Biochemist: The target is a TIGR02293 family antitoxin from a toxin-antitoxin system of the Rhizobium/Agrobacterium group.

Target sequence: MRASADIPIRKRLEIASRGQLQAYDGANVSELTKLGFSMEELYRFVAPRRTLARRIANRETLTVSENDGALRVVRVMELAKRVFGDQDRAHRWLRKPNRGMDGVVPLDLLESETGAVLVEQALHQIDHGIYV

Starting minibinder: MSFPERLLAALLSAEKSKEPNPDYKEVLKRAADLVERILEAKSFDEAYKIYREFERYARKVAGKPSITKKKRFFIKALIENLFIILEQKEREAQ

Predicted structure:
């Protein structure tokens, strides 16, 4: 068999993503409030109010998209907590208009995976003493 | 995963979502195609030409009144980061 380096990058990324963890469902998604997110923010990032309420009440599985939204905000928040040293500082940074982002609020970028990648990159730059 | 790989994965994910603005959708598609080309490249002359075409198109879309502040920021960020990625990958190949 040929080495994996011969597989086009698009295919390699598809293979790498196939085992993505379905970590959240109606039984545990409200635990995101322990990270300091409000229920209104969960309605924004995970699923609309009526849908999420039903998921929670009936302990339903989340769709892939809903689970991805939950994972995305957790991933960014945990990174921000590491970078800033505490949860309150992380939430303050996420909610302030950011000069390096043309005045965009970083939290607003978490509505999409593309926006989240930019937020993560910004956090990594801060974390590495990005003296660049 | 490296930043270029994370960016490509996110752009591919965005292609699956319903984007109502066709110009913005085209920017995302062109960005994904270019990152993929850069990551697979053995020669970078063609990638630089495609980048210049992308930049011109993306700046035109960013200037449209239908583009929100967040999308405009993301387009600008794509322009900057794709050039950086291109230069970095070219340097690594030498």
């Amino acid at each position: 068999m040929r080495a994996s380096a011969d597989i086009p990058i698009r295919k390699r990324l598809e293979i790498a993503s196939r085992g993505q963890l379905q970590a959240y469902d109606g039984a545990n998604v409200s635990e995101l409030t322990k990270l300091g997110f409000s229920m209104e923010e969960l309605y924004r990032f995970v699923a609309p109010r009526r849908t999420l309420a039903r998921r929670i009440a009936n302990r339903e599985t989340l769709t892939v998209s809903e689970n991805d939204g939950a994972l995305r905000v957790v991933r960014v928040m945990e990174l921000a907590k590491r970078v800033f040293g505490d949860q309150d500082r992380a939430h303050r940074w996420l909610r302030k208009p950011n000069r390096g982002m043309d005045g965009v609020v970083p939290l607003d970028l978490l509505e999409s995976e593309t926006g989240a990648v930019l937020v993560e990159q910004a956090l990594h730059q801060i974390d590495h003493g990005i003296y660049v | 995963m490296s930043f270029p790989e994370r960016l490509l994965a996110a752009l591919l994910s965005a292609e699956k979502s319903k984007e109502p603005n066709p110009d913005y959708k085209e920017v995302l598609k062109r960005a994904a195609d270019l990152v993929e080309r850069i990551l697979e490249a053995k020669s970078f002359d063609e990638a630089y030409k495609i980048y210049r075409e992308f930049e011109r198109y993306a700046r035109k879309v960013a200037g449209k009144p239908s583009i929100t502040k967040k999308k405009r920021f993301f387009i600008k960020a794509l322009i900057e980061n794709l050039f950086i990625i291109l230069e970095q990958k070219e340097r690594e190949a030498q």

Structural biologist: Every structure and binding outcome here is computed, not measured.

Biochemist: The binder's Glu36 lies against target Ile9 and forms a salt bridge with target Arg10. What does Glu36→Asp do?

Structural biologist: It ranks worse than the start. Aspartate keeps the salt bridge but loses Ile9, probably because it is one carbon shorter.

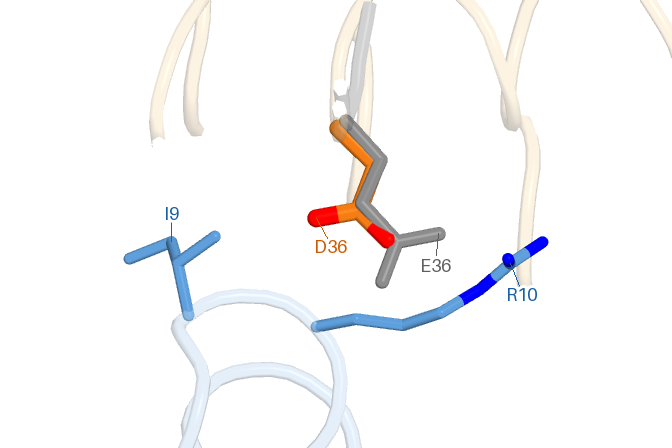
Glu36→Asp beside target Ile9 and Arg10, with the old side chain gray, the new one orange and target residues blue. Throughout, dashed lines are the polar contacts of just the one model drawn; a bond that most other predictions lack is treated as absent in the text.

Biochemist: And Phe3→Tyr/Leu11→Ser/Glu36→Trp? In the binder's first helix, Phe3 meets target Val117 and Gln121, while Leu11 grazes target Thr114.

Structural biologist: This candidate ranks worse. It docks differently, with Ser11 against target Thr114 and Val117, while Tyr3 and Trp36 find no lasting partners. No single mutation can be blamed.

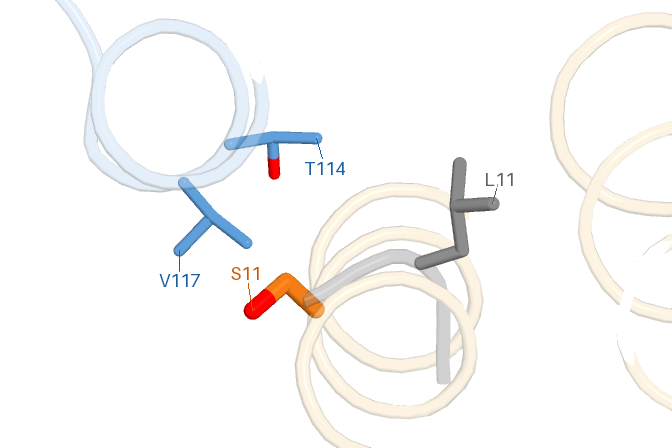
Leu11→Ser near target Thr114 and Val117, with the old binder laid onto the new pose.

Biochemist: What about Ala14→Leu/Asp33→Pro/Phe73→Arg? Ala14 skims target Thr114, Asp33 pairs with target Arg10, and Phe73 nestles among target Met101, Val104, Leu109 and Leu118.

Structural biologist: It ranks far worse, and no reliable complex emerges. Arginine would put charge in a hydrophobic patch and proline could disrupt the second helix, but their effects aren't separated.

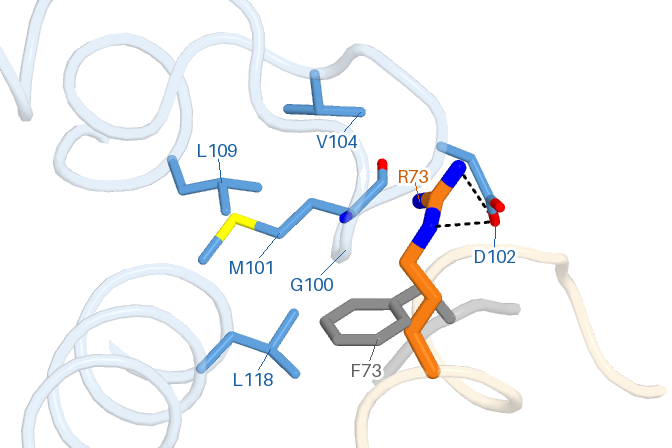
Phe73→Arg among target Met101, Val104, Leu109 and Leu118.

Biochemist: Lys69, in the binder's fourth helix, rests against target Gly103 and Val104. How does Lys69→Trp fare?

Structural biologist: Far worse than the start, with the binder's placement uncertain. A rigid indole may not fit against this target loop as flexible lysine does.

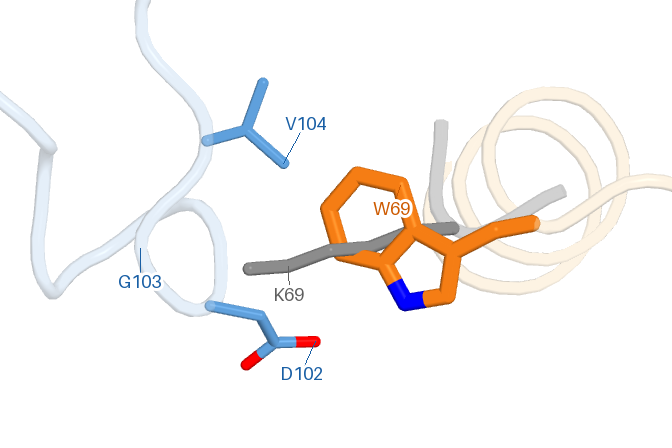
Lys69→Trp beside target Asp102, Gly103 and Val104.

Biochemist: Binder Ala10 sits against target Glu113 and Thr114. What happens with Ala10→Lys?

Structural biologist: The ranking drops sharply, and there is no convincing docking. Despite the nearby glutamate, lysine may be too long for the space between the helices.

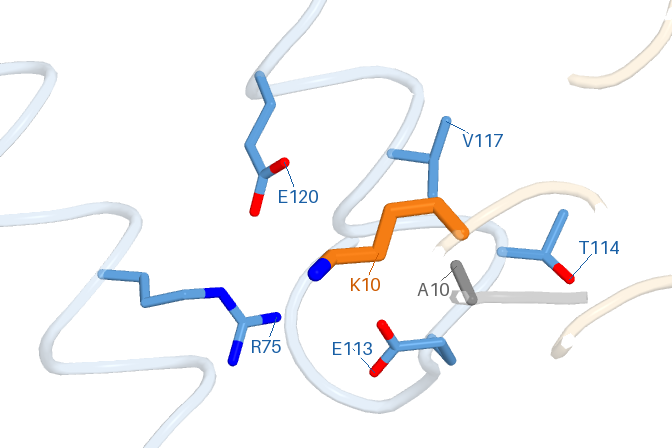
Ala10→Lys near target Glu113, Thr114 and Val117.

Biochemist: And Leu7→Val, where the leucine only brushes target Val117?

Structural biologist: That ranks far worse, without a dependable binding mode. So light a contact doesn't explain it, though valine's lower preference for helices might.

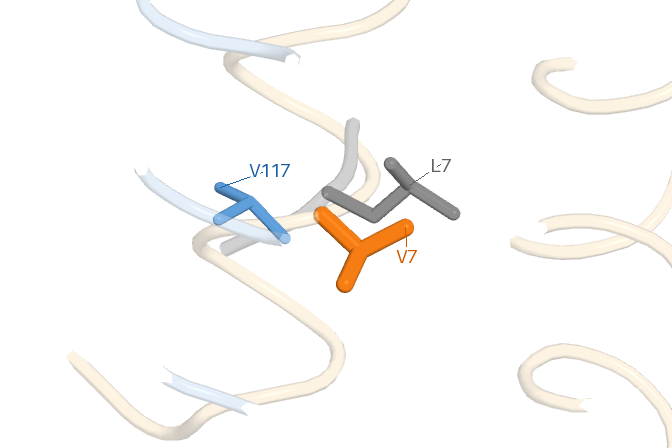
Leu7→Val beside target Val117.

Biochemist: What does Glu36→Lys do at the position touching target Ile9 and Arg10?

Structural biologist: It ranks worse. Lys36 makes no stable contact, binder Leu8 loses target Ile9 and Leu13, and binder Leu12 loses target Arg10. Replacing attraction to that arginine with repulsion probably loosens the whole patch.

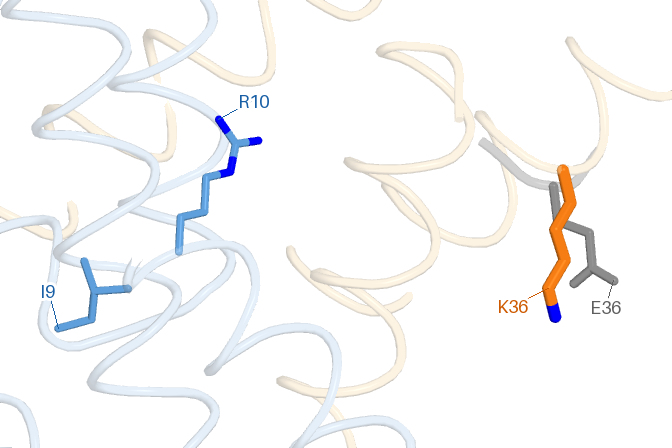
Glu36→Lys beside target Ile9 and Arg10.

Biochemist: Binder Glu5 also touches target Ile9. How about Glu5→Leu?

Structural biologist: The candidate ranks far worse and cannot be placed reliably. Leucine would seem to suit an isoleucine neighbor, so the contacts leave this unexplained.

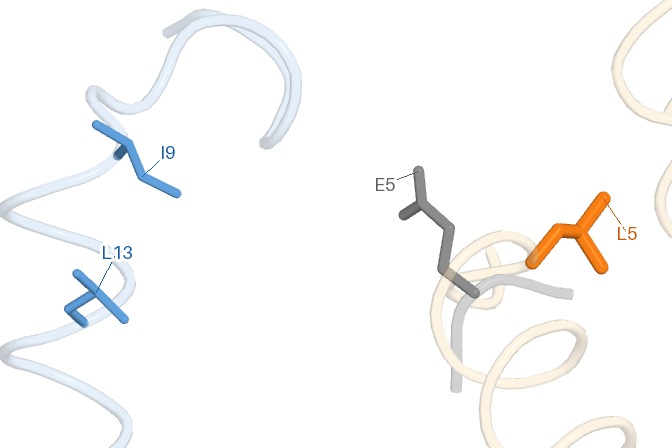
Glu5→Leu near target Ile9 and Leu13.

Biochemist: What about Phe3→Tyr alone, adding a hydroxyl to the ring against target Val117 and Gln121?

Structural biologist: It ranks far worse, so the start remains the best design so far. Tyrosine keeps both contacts, while binder Arg6 comes near target Arg75. Repulsion might contribute, but the contacts offer no clear cause.

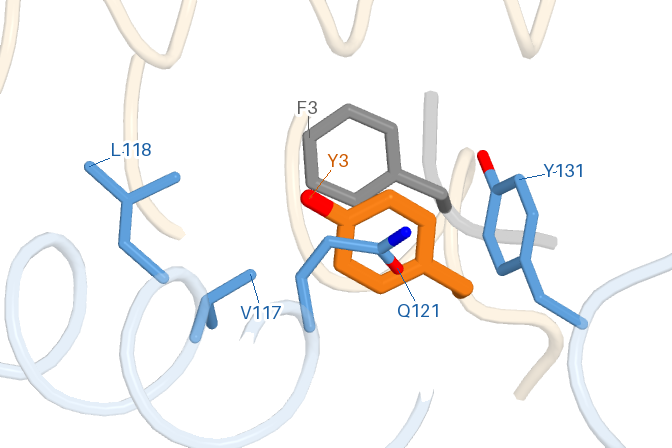
Phe3→Tyr among target Val117, Leu118, Gln121 and Tyr131.

Biochemist: And Phe73→Met, at the target's patch of Met101, Val104, Leu109 and Leu118?

Structural biologist: This ranks better and becomes the best design so far. The binder shifts: Met73 touches target Val104 and Asp108, Phe3 trades target Val117 for Glu120 and His124, and Glu40 lets go of target Ile9. Methionine, nonpolar but flexible, may allow a more comfortable seating.

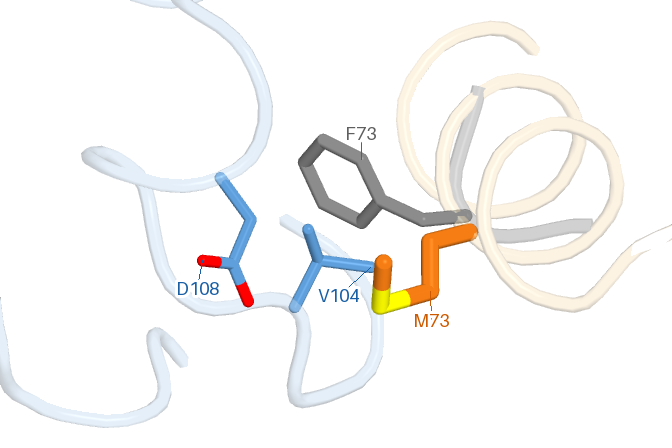
Phe73→Met near target Val104 and Asp108, with the old binder laid onto the new pose.

Biochemist: On that design, what does Val35→Leu/Phe74→Ile/Ala93→Phe do? Phe74 contacts target Thr114, Gly115 and Leu118, and the other two have no persistent target partners.

Structural biologist: The candidate ranks better, and all three mutations carry forward. Ile74 meets target Leu109 and Leu118, while Leu35 and Phe93 stay off the interface. The binder shifts again, restoring Phe3's contact with target Val117, Glu15's salt bridge to target Arg10 and Glu40's hydrogen bond to the backbone of target Ile9. The smaller residue at 74 may permit this, but its effect isn't isolated.

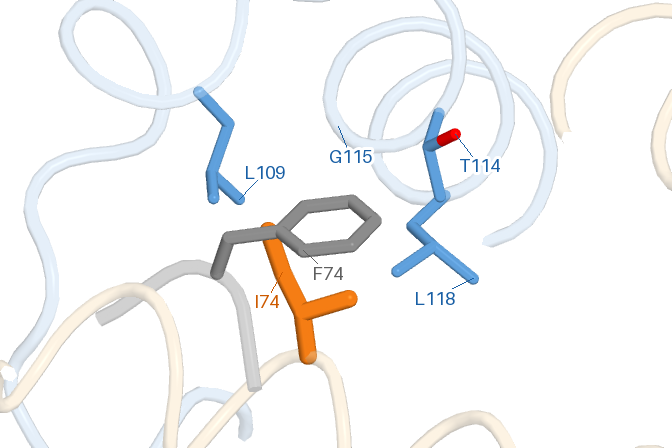
Phe74→Ile among target Leu109, Thr114, Gly115 and Leu118.

Biochemist: How does Glu15→Asp fare, at that salt bridge to target Arg10?

Structural biologist: It ranks far worse than the best design so far, and the docking becomes uncertain. The charge is unchanged, so glutamate's extra reach probably matters.

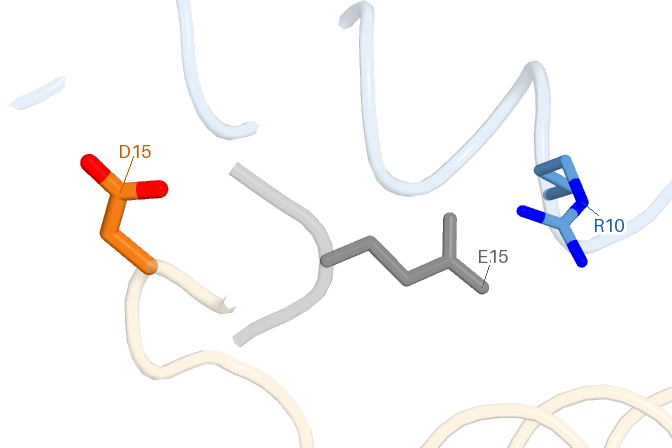
Glu15→Asp beside target Arg10, with the variant laid onto the earlier design's pose.

Biochemist: What about Met1→Phe/Lys70→Gly/Ile74→Val? Met1 grazes target Leu13, Lys70 lies along target Asp108 and Leu109 and pairs with Glu111, and Ile74 touches target Leu109 and Leu118.

Structural biologist: Together they rank far worse. Phe1 settles against target Leu13 and Ala16, but Gly70 loses the salt bridge and Val74 keeps only target Leu118. Lost packing and glycine's flexibility within a helix could both contribute.

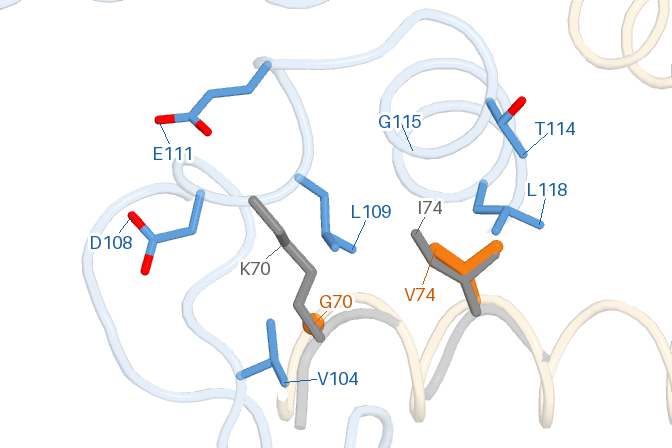
Lys70→Gly/Ile74→Val near target Asp108, Leu109, Glu111 and Leu118.

Biochemist: Binder Lys76 forms a salt bridge with target Asp102. What comes of Lys76→His?

Structural biologist: The ranking is essentially unchanged, and lysine stays. Histidine hardly reaches the aspartate, suggesting that this salt bridge adds little.

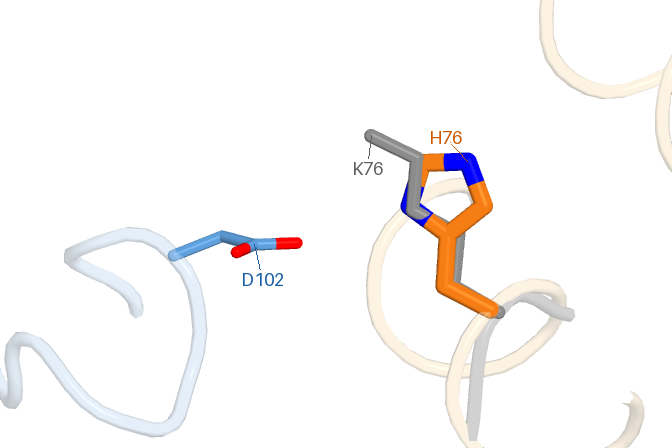
Lys76→His beside target Asp102.

Biochemist: And Glu5→Lys/Ala10→Tyr/Ser17→Ala? Glu5 touches target Ile9, Ala10 meets target Glu113 and Thr114, and Ser17 sits in a loop without a regular target partner.

Structural biologist: That ranks far worse, with no trustworthy arrangement of the chains. Crowding by Tyr10 is plausible, although position 5 has also proved sensitive alone.

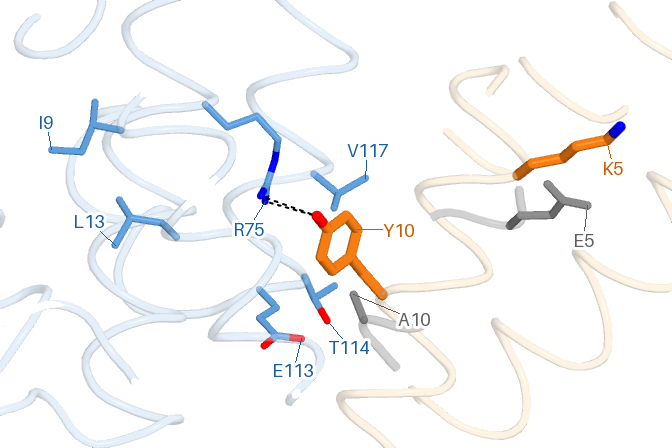
Glu5→Lys/Ala10→Tyr near target Ile9, Leu13, Glu113 and Thr114.

Biochemist: What does Lys70→Tyr do, given lysine's contacts with target Asp108, Leu109 and Glu111?

Structural biologist: It ranks worse. Tyrosine keeps the first two and hydrogen-bonds to target Ser112, which apparently doesn't repay the lost salt bridge in this acidic stretch.

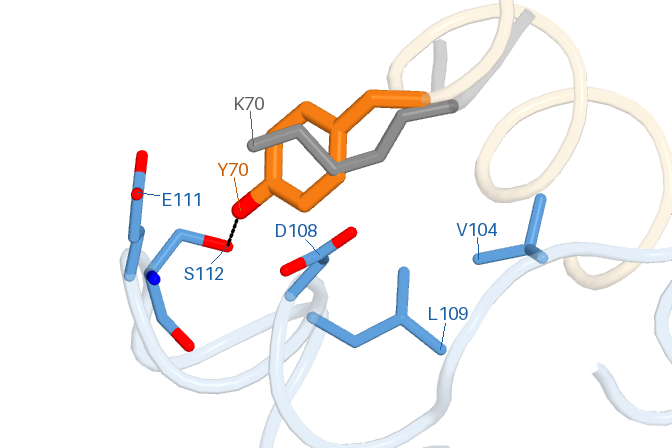
Lys70→Tyr among target Asp108, Leu109, Glu111 and Ser112.

Biochemist: Binder Met73 now touches target Met101, Asp102, Val104 and Leu109. What about the reversal, Met73→Phe?

Structural biologist: It ranks better and is kept. The ring lies against target Met101, Val104 and Leu109. The preference here has flipped, perhaps because phenylalanine fits more easily beside binder Ile74 than beside a second phenylalanine, though positions 35 and 93 have changed too.

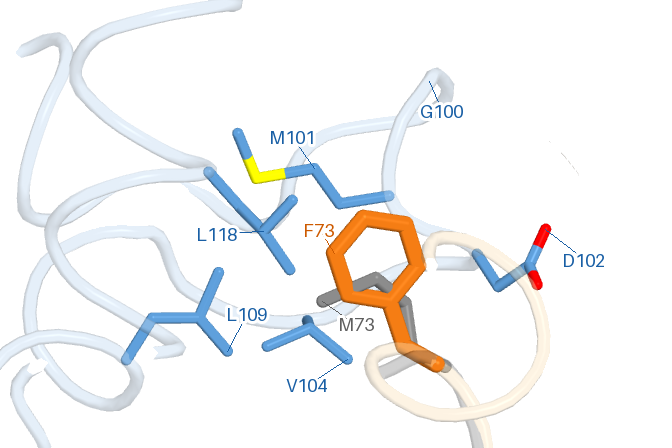
Met73→Phe among target Met101, Asp102, Val104 and Leu109.

Biochemist: How about Ala10→Val/Ala14→Phe/Leu39→Trp? Ala10 contacts target Glu113 and Thr114, Ala14 skims that threonine, and Leu39 rests on target Ile9.

Structural biologist: The combination ranks worse. Val10 adds target Val117, Phe14 finds no stable partner and Trp39 keeps target Ile9. However, binder Leu7 and Glu40 lose their packing against target Val117 and Ile9, respectively, so the larger side chains may displace their neighbors.

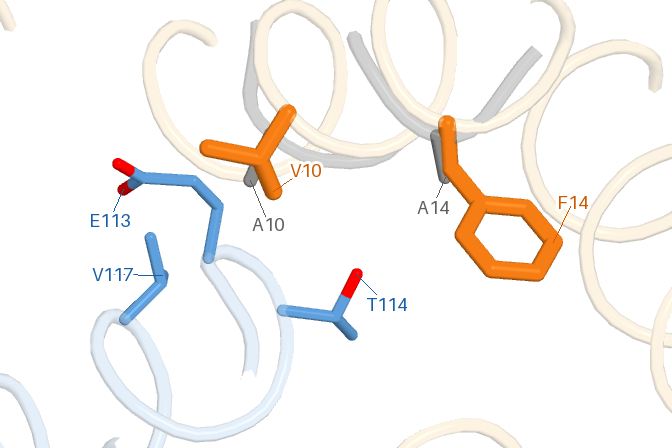
Ala10→Val/Ala14→Phe near target Glu113, Thr114 and Val117.

Biochemist: Which design is best overall?

Structural biologist: The one carrying Val35→Leu/Phe74→Ile/Ala93→Phe, with Phe73 restored. It ranks far better than the start, and its interface is predicted with confidence.

Final sequence: MSFPERLLAALLSAEKSKEPNPDYKEVLKRAADLLERILEAKSFDEAYKIYREFERYARKVAGKPSITKKKRFIIKALIENLFIILEQKEREFQ

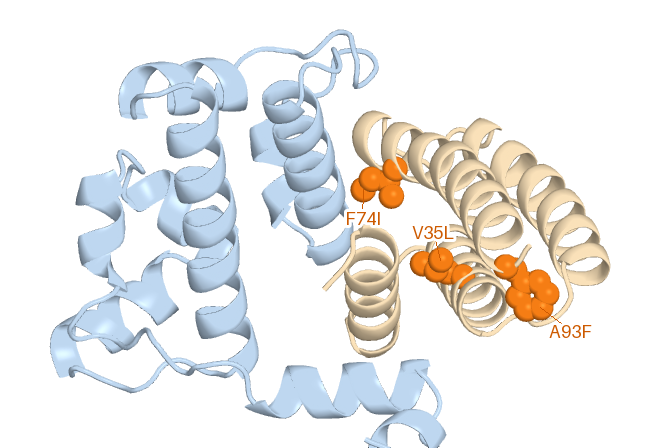
The final complex, with the target pale blue, the binder pale orange and side chains that differ from the start as orange spheres.

Biochemist: So what does this target want from a binder?

Structural biologist: The predictions favor hydrophobic packing flanked by well-placed charges. Against target Met101, Val104, Leu109 and Leu118, binder positions 73 and 74 do best with nonpolar side chains chosen together, here phenylalanine and isoleucine. Lysine is preferred at binder positions 69 and 70, the latter pairing with target Glu111, while 76 tolerates histidine. Around target Arg10, binder positions 15 and 36 favor glutamate, apparently for reach as well as charge. The binder's first helix does best keeping Phe3, Glu5, Leu7 and a small Ala10.

The changes to avoid are shortened acids or a positive charge facing target Arg10, and bulk at binder positions 10 and 69. Arginine at 73 and proline or glycine within the helices also look risky, though they appear only alongside other mutations.